# An antibody Fv against a bacterial histidine kinase

The target histidine kinase (residues named without VH or VL belong to it): MPRISDKVATAVYRITQESLTNVARHSGASRVDVFLRADDGALLLTVEDDGRGFDPDRLGESGGLGVIGMRERASLIGGTLSIGSRPGGGVRIDLNVPLDVAQGEPA

The starting Fv and first template, numbered sequentially along each chain: VH: QVQLQESGPGLVKPSETLSLTCAVSGYSITSGQYWGWIRQPPGKGLEWIGSIYYNGRTYYNPSLKSRVTISVDTSKNQFSLKLSSVTAADTAVYYCAGSGEFSRYFDNWGQGTLVTVSS VL: QSVLTQPPSVSAAPGQKVTISCSGSSSSLRYPRVSWYQQLPGTAPKLLIYDNSWRPSGIPDRFSGSKSGTSATLGITGLQTGDEADYYCGTLNSRNRWVFGGGTKLEIK

Predicted complex (target, then binder):
């Protein structure tokens, strides 16, 4: 695992925390998987559950999932957040942070 | 309904800059995950040119050697492609495409516009 | 740079089935979600499969997708002449760059 700035580490922690809160409060899931890895020049976080999911065409506005806040946290550290779901298919989030940003080298 | 429409000159002279605009209707461009340009030379496959993400970050195909600039104009709900120093090899159908708020795929495509690079 | 490899063409008779493969690396295929696009002659590509195996509304269930390791497969059963098209796999890789496969032309004989 490459060295990660405190700002990036905090954002990753907060996004993971919010994702797990969504699993606990909304998903009905029996399992959640969290992966954090560095590969191909990026720091990658995946959080995926086996819960009820949602219809992405019906959830055009983020209400109770905190998606806007998580995407803003990702943006502040130079990363991007993606979410995938379908009814009965659980929810998966992916956070992608380029390593030159994640390592916190001075600008 | 989300619709994407390419516009721009269909003929560009060698060494000049290819400039295209994609108008997005039925959806706020700031709500999508990312917006991209893809081209297809006649008889060939799809080649991703680059994308611009919701946070303004751009990612480009390395093979295009920084000849590419993609930008967004949120007031017009449009995004644009500039490809500088074109040659005949840049002749292709150019598509704009985008993702919805939660998508990791291109779920909306423009109809495509042929751009020919010729003297 | 990451490459997604597809066979250049496949062919089968109406009513039969076919599979189209897409292979890549961990960063271009194993970890990213795979999507598939159908391009009918003279038209723009259209999303056919997303998130490895899910169908958008309006895509019949004779189209299926799967992924294992660094390989993904598009399956088409009950082939119809209207399925004659080019098919592309694509991923958003770990560096937020799109990668498309080279495309597979499906011929129905």

All structures and binding effects here are model predictions, so experiments might show otherwise.

## 1. Arg104 in VH CDR3

Q: Is the VH arginine 104 to serine mutant worse at binding than the template?

A: No, it is predicted to be better, and becomes the template. Arginine hydrogen-bonds to Ser82 and forms a salt bridge with Asp94, whereas serine only grazes Ser82. Shedding bulk may let the loop settle: VH Phe102 leaves Phe54, meets Arg71 and pairs backbones with Ile83.

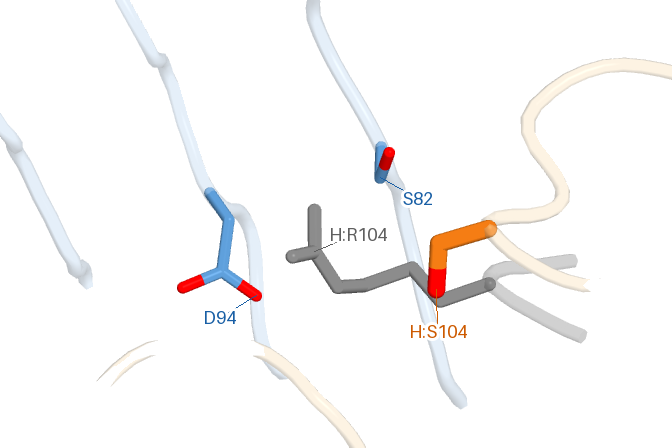
VH arginine 104 (gray) to serine (orange), with the target's Ser82 and Asp94 in blue. Dashes in these pictures mark polar contacts in a single prediction; the text follows the consensus of the predictions, so the two can differ.

## 2. Gln33 in VH CDR1

Q: Does VH glutamine 33 to tyrosine tend to improve or spoil binding?

A: It tends to spoil predicted binding. Tyrosine lies against Leu81 and Ser82 but gives up glutamine's hydrogen bond to the Leu81 backbone, and VL Arg33 loses its bond to Ile83. Packing apparently cannot repay those losses.

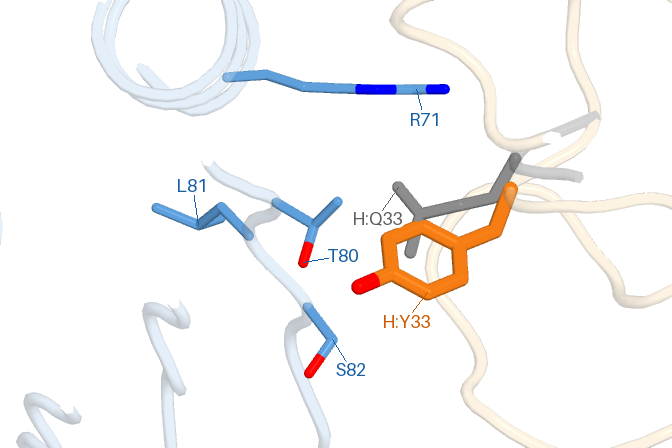
VH glutamine 33 to tyrosine, near Arg71, Leu81 and Ser82.

## 3. Asp51 in VL CDR2

Q: Is VL aspartate 51 to isoleucine worth making?

A: Probably not; binding is predicted to fall sharply, with no reliable pose. Aspartate only brushes Gly84 and Ser85, so its contacts do not explain this.

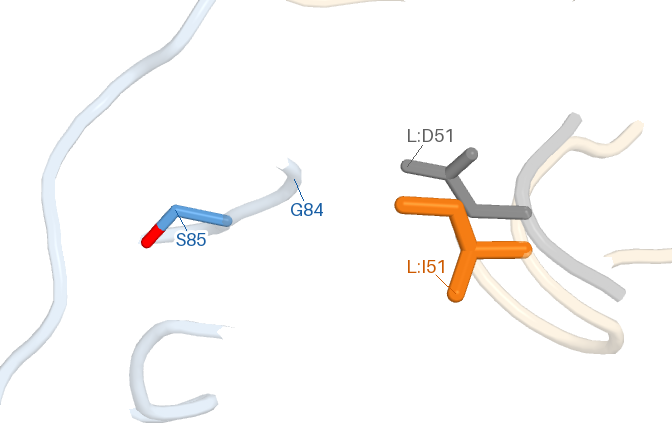
VL aspartate 51 to isoleucine, beside Gly84 and Ser85.

## 4. Ser94 in VL CDR3

Q: Does VL serine 94 to alanine enhance binding?

A: No, predicted binding is essentially unaltered, and the template stays. Serine touches Leu44 and bonds through its backbone to Asn96; alanine simply rests against Asn96, while VL Arg95 gains a bond to the Gly41 backbone. The hydroxyl seems dispensable.

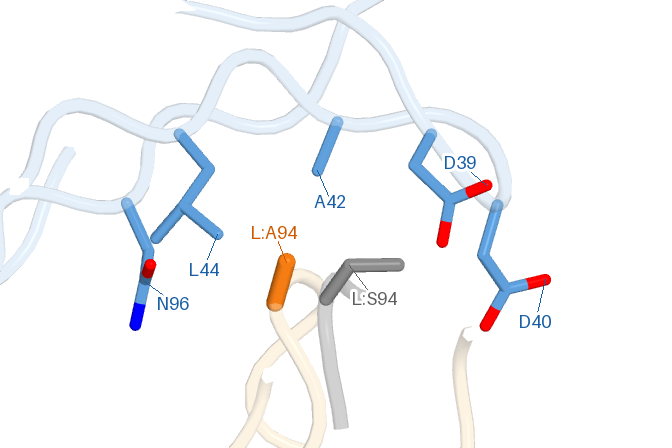
VL serine 94 to alanine, near Leu44 and Asn96.

## 5. Ser94 in VL CDR3

Q: Does VL serine 94 to aspartate leave binding better or worse?

A: Worse, by prediction. Aspartate keeps serine's contacts but brings a negative charge close to Asp39, and VL Tyr31 loses touch with that residue. Repulsion is the likely cause.

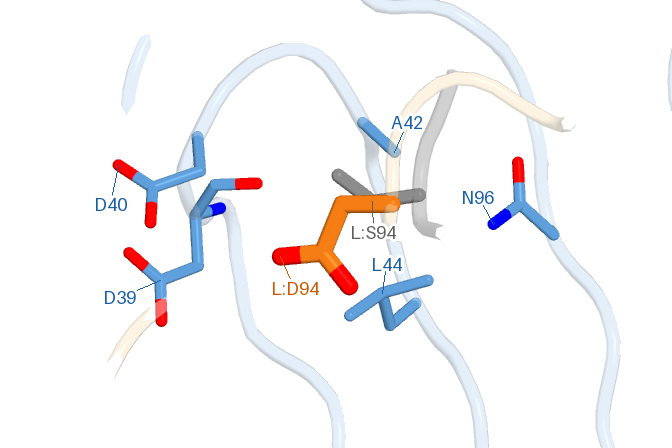
VL serine 94 to aspartate, with Asp39, Leu44 and Asn96.

## 6. Ser103 in VH CDR3

Q: Suppose VH serine 103 is swapped to tyrosine. Is binding predicted to drop?

A: No, it is predicted to rise, and this mutant becomes the template. Serine skims Ser82 and tyrosine only skims Arg71, so the benefit probably comes from the accompanying change of pose. VH Tyr27 reaches Leu59 and VH Tyr34 settles on Arg71 and Thr80, displacing contacts of VH Tyr53 and Tyr54. VH Gln33 releases Leu81.

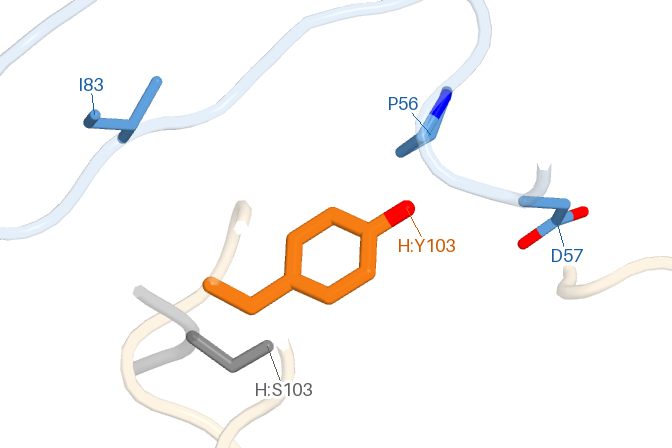
VH serine 103 to tyrosine, with Pro56, Asp57 and Ile83.

## 7. Gly32 in VH CDR1

Q: Is the VH glycine 32 to serine mutant a poorer binder than the template?

A: Yes, it is predicted to be far poorer. Glycine's backbone hydrogen bond to Arg71 disappears, the pose moves, and VH Tyr27 and Tyr34 lose their packing. The loop may need glycine's flexibility or small size.

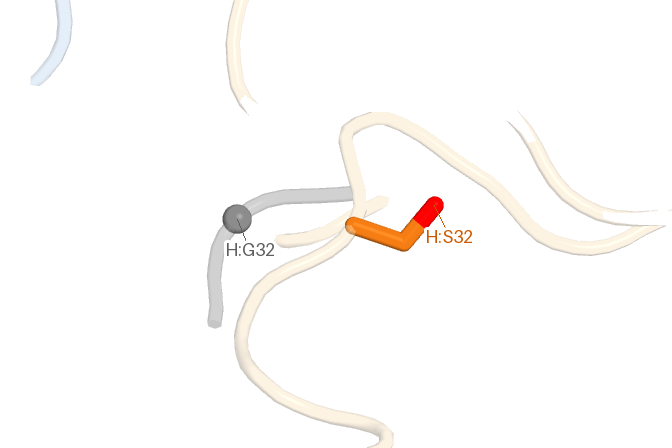
VH glycine 32 to serine, with the old binder overlaid on the new pose and no target residue near enough to draw.

## 8. Gln33 in VH CDR1

Q: On the current template, does VH glutamine 33 to tyrosine help or harm binding?

A: It harms predicted binding greatly. Tyrosine presses on Arg71, which glutamine hardly touches, but VH Gly32 loses its bond there, VH Tyr53 its bond to Ile68, and VH Tyr27 its contact with Leu59. In both poses, a ring here seems to disturb other contacts.

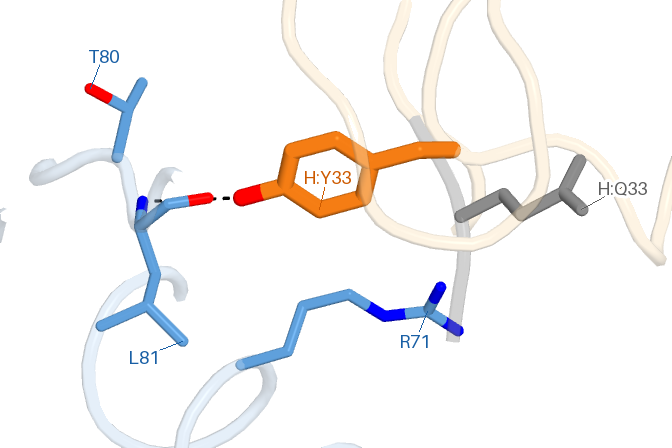
VH glutamine 33 to tyrosine, with Arg71, Thr80 and Leu81.

## 9. Trp54 in VL CDR2

Q: Would VL tryptophan 54 to isoleucine pay off?

A: Probably not; a large loss of binding is predicted. Both side chains lie against Arg86, yet the binder shifts and VH Gly32 and Tyr34 come off Arg71. A broad aromatic face may hold arginine better than a branched aliphatic group does.

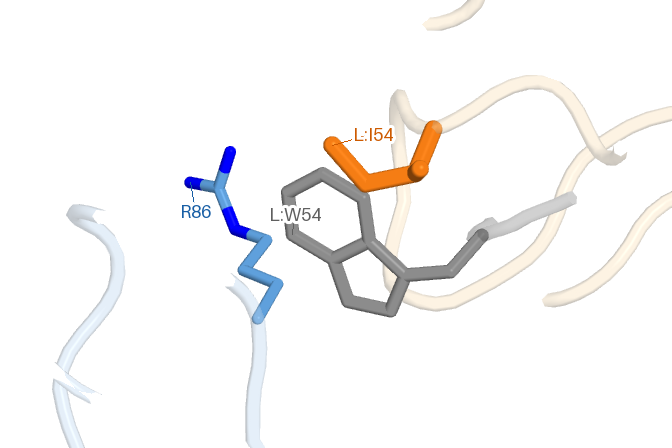
VL tryptophan 54 to isoleucine, beside Arg86.

## 10. Ser31 in VH CDR1

Q: Does VH serine 31 to phenylalanine strengthen binding?

A: No, it greatly reduces predicted binding. Serine lightly touches Ile68, while phenylalanine finds no lasting partner. VL Tyr31 and Arg95 even gain contacts, so the size of the loss is unexplained.

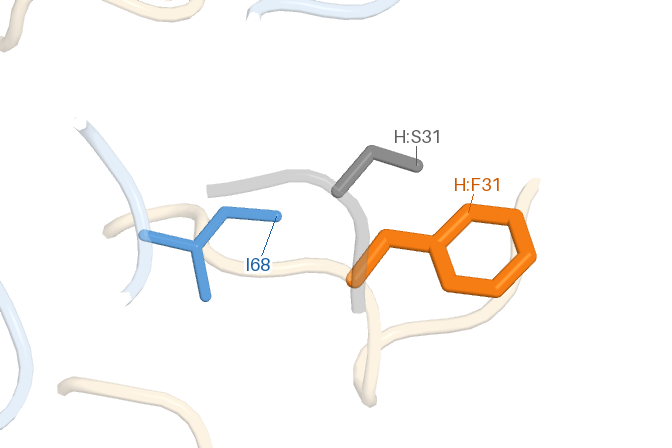
VH serine 31 to phenylalanine, near Ile68.

## 11. Tyr34 in VH CDR1

Q: Is binding better or worse with VH tyrosine 34 to glutamine?

A: It is predicted to be worse. Tyrosine packs against Arg71 and Thr80 and hydrogen-bonds to the Leu81 backbone; glutamine holds none of these. The pose changes and VH Gln33 bonds to Arg71 and Leu81 instead, apparently a poor substitute for the ring.

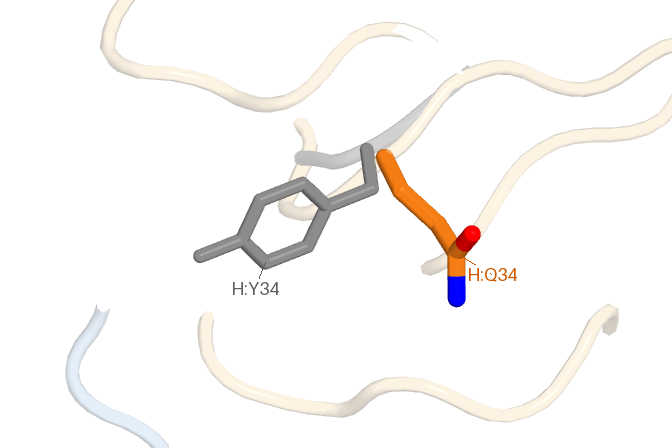
VH tyrosine 34 to glutamine, with the old binder overlaid on the new pose and no target residue within drawing range.

## 12. Phe102 in VH CDR3

Q: If VH phenylalanine 102 is swapped to tyrosine, is binding expected to drop?

A: No, it is expected to stay about level, and the swap is not kept. Both rings contact Phe54 and Pro56, and tyrosine adds Ile83. VL Arg95 gains a salt bridge with Asp100 while VL Arg33 leaves Ser82. The hydroxyl seems to offer little overall.

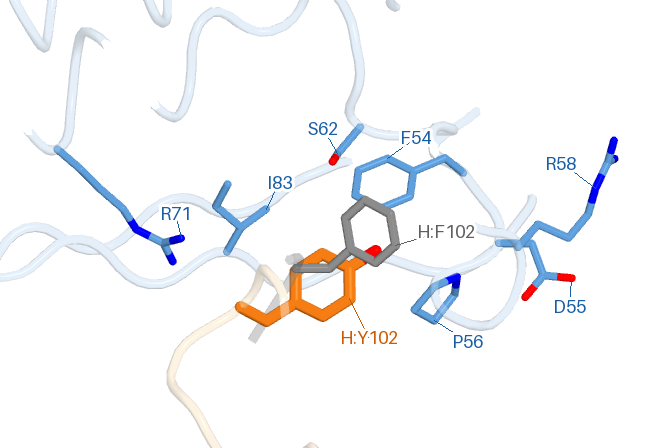
VH phenylalanine 102 to tyrosine, with Phe54, Pro56 and Ile83.

## 13. Arg95 in VL CDR3

Q: Does the VL arginine 95 to asparagine mutant bind less well than the template?

A: Yes, much less well by prediction. Arginine hydrogen-bonds to the Asp40 backbone, whereas asparagine only grazes Gly41 and Asn96. The binder moves, and VH contacts with Ile68 and Gly60 go too. Reach and positive charge probably suit this acidic patch.

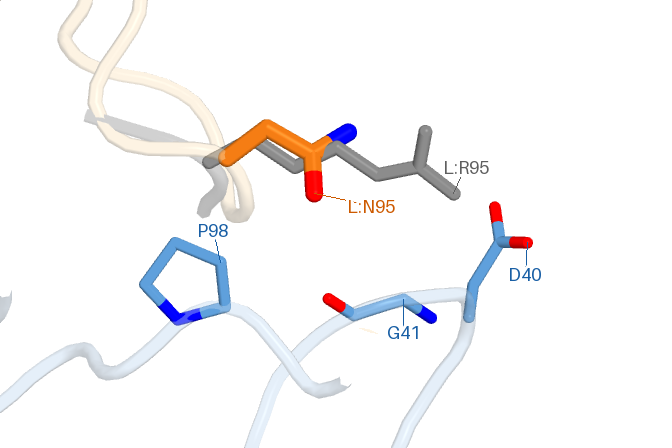
VL arginine 95 to asparagine, with Asp40, Gly41 and Pro98.

## 14. Gly32 in VH CDR1

Q: Does VH glycine 32 to phenylalanine tend to improve or spoil binding?

A: It is predicted to spoil it. The backbone bond to Arg71 goes, the ring finds no stable contact, and VH Tyr34 loses its hold as the pose changes. Since small serine also loses, backbone geometry may matter more than bulk.

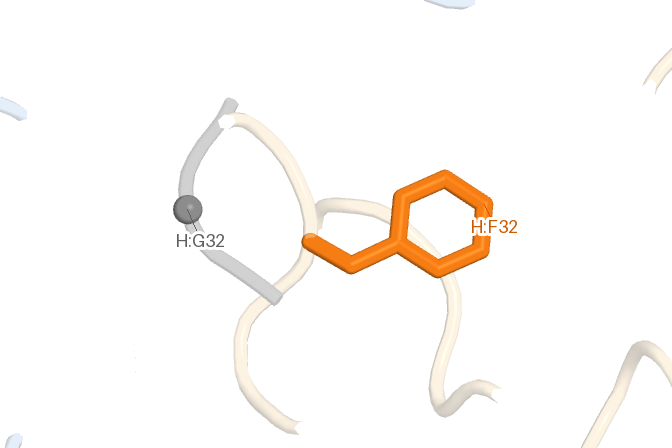
VH glycine 32 to phenylalanine, with the old binder overlaid on the new pose and no target residue close enough to show.

## 15. Ser94 in VL CDR3

Q: Is VL serine 94 to aspartate worthwhile on the current template?

A: Probably not; predicted binding falls steeply and no dependable pose emerges. Serine rests on Leu44 near acidic residues, so repulsion is again plausible, though there are no new contacts to confirm it.

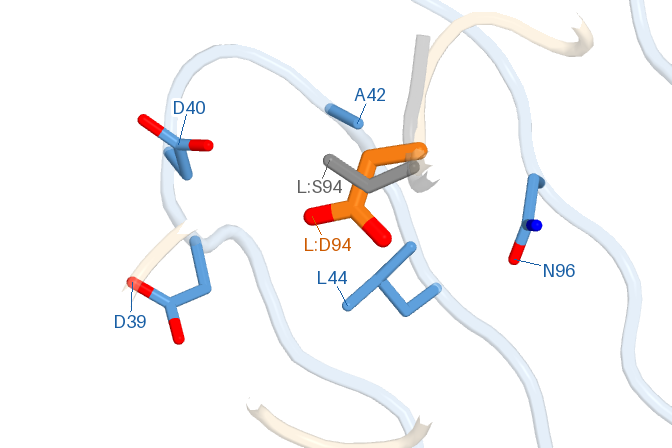
VL serine 94 to aspartate, overlaid on the template's pose near Asp39, Asp40 and Leu44.

## 16. Trp54 in VL CDR2

Q: Does VL tryptophan 54 to serine enhance binding?

A: No, it sharply reduces predicted binding. Serine scarcely reaches Arg86, and the binder shifts, again pulling VH Gly32 and Tyr34 off Arg71. Together with isoleucine, this suggests that tryptophan's large ring steadies the whole pose.

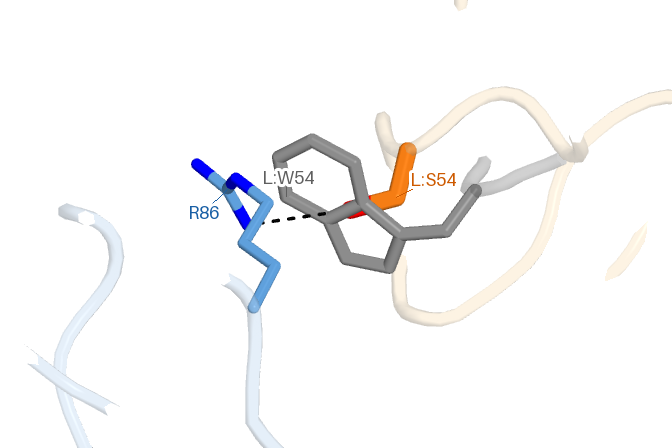
VL tryptophan 54 to serine, beside Arg86.

## 17. Phe102 in VH CDR3

Q: Does VH phenylalanine 102 to threonine leave binding better or worse?

A: Better, by prediction, and the swap is kept. Threonine gives up the ring's contacts with Phe54 and Pro56 but packs against Ile83, and its backbone hydrogen-bonds to Arg71 and the Ile83 backbone. VL Arg33 loses its own bond to Ile83. In this pose, a compact side chain may let the loop approach more closely than either ring does.

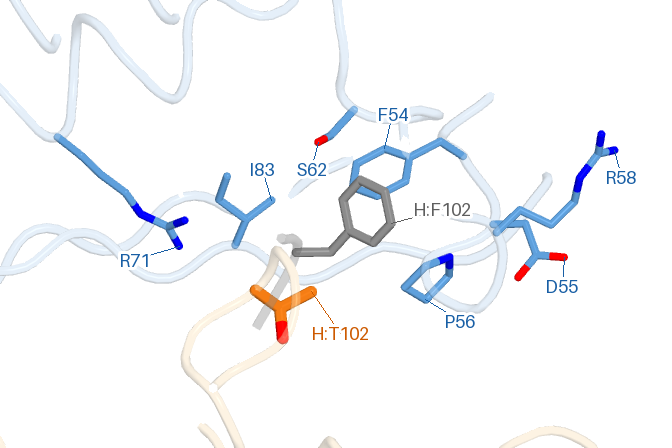
VH phenylalanine 102 to threonine, with Phe54, Pro56, Arg71 and Ile83.

## What this target wants

The best design carries three VH swaps: arginine 104 to serine, serine 103 to tyrosine and phenylalanine 102 to threonine. It is predicted to bind far better than the start, with moderate confidence in its interface.

Its sequence: VH: QVQLQESGPGLVKPSETLSLTCAVSGYSITSGQYWGWIRQPPGKGLEWIGSIYYNGRTYYNPSLKSRVTISVDTSKNQFSLKLSSVTAADTAVYYCAGSGETYSYFDNWGQGTLVTVSS VL: QSVLTQPPSVSAAPGQKVTISCSGSSSSLRYPRVSWYQQLPGTAPKLLIYDNSWRPSGIPDRFSGSKSGTSATLGITGLQTGDEADYYCGTLNSRNRWVFGGGTKLEIK

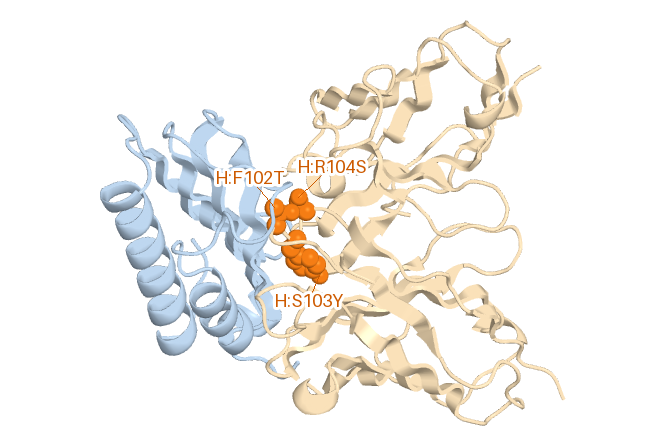
The final complex, with the target pale blue, the binder pale orange and the changed side chains as orange spheres.

The predictions favor an interface centered on helical Arg71 and the strand from Thr80 to Ile83. There they prefer glycine at VH 32 for its backbone bond, tyrosine at VH 34 for packing and hydrogen bonding, and compact threonine at VH 102. Beside it they favor VH Tyr103, which finally rests on Thr80, and small VH Ser104, even at the cost of a salt bridge.

In VL, they favor a broad aromatic at 54 against Arg86, a small neutral residue at 94, and arginine at 95, which ends up pairing with Asp100. They disfavor rings at VH 31 and 33, replacing VH Gly32, isoleucine in place of VL Asp51, and negative charge at VL 94 beside Asp39.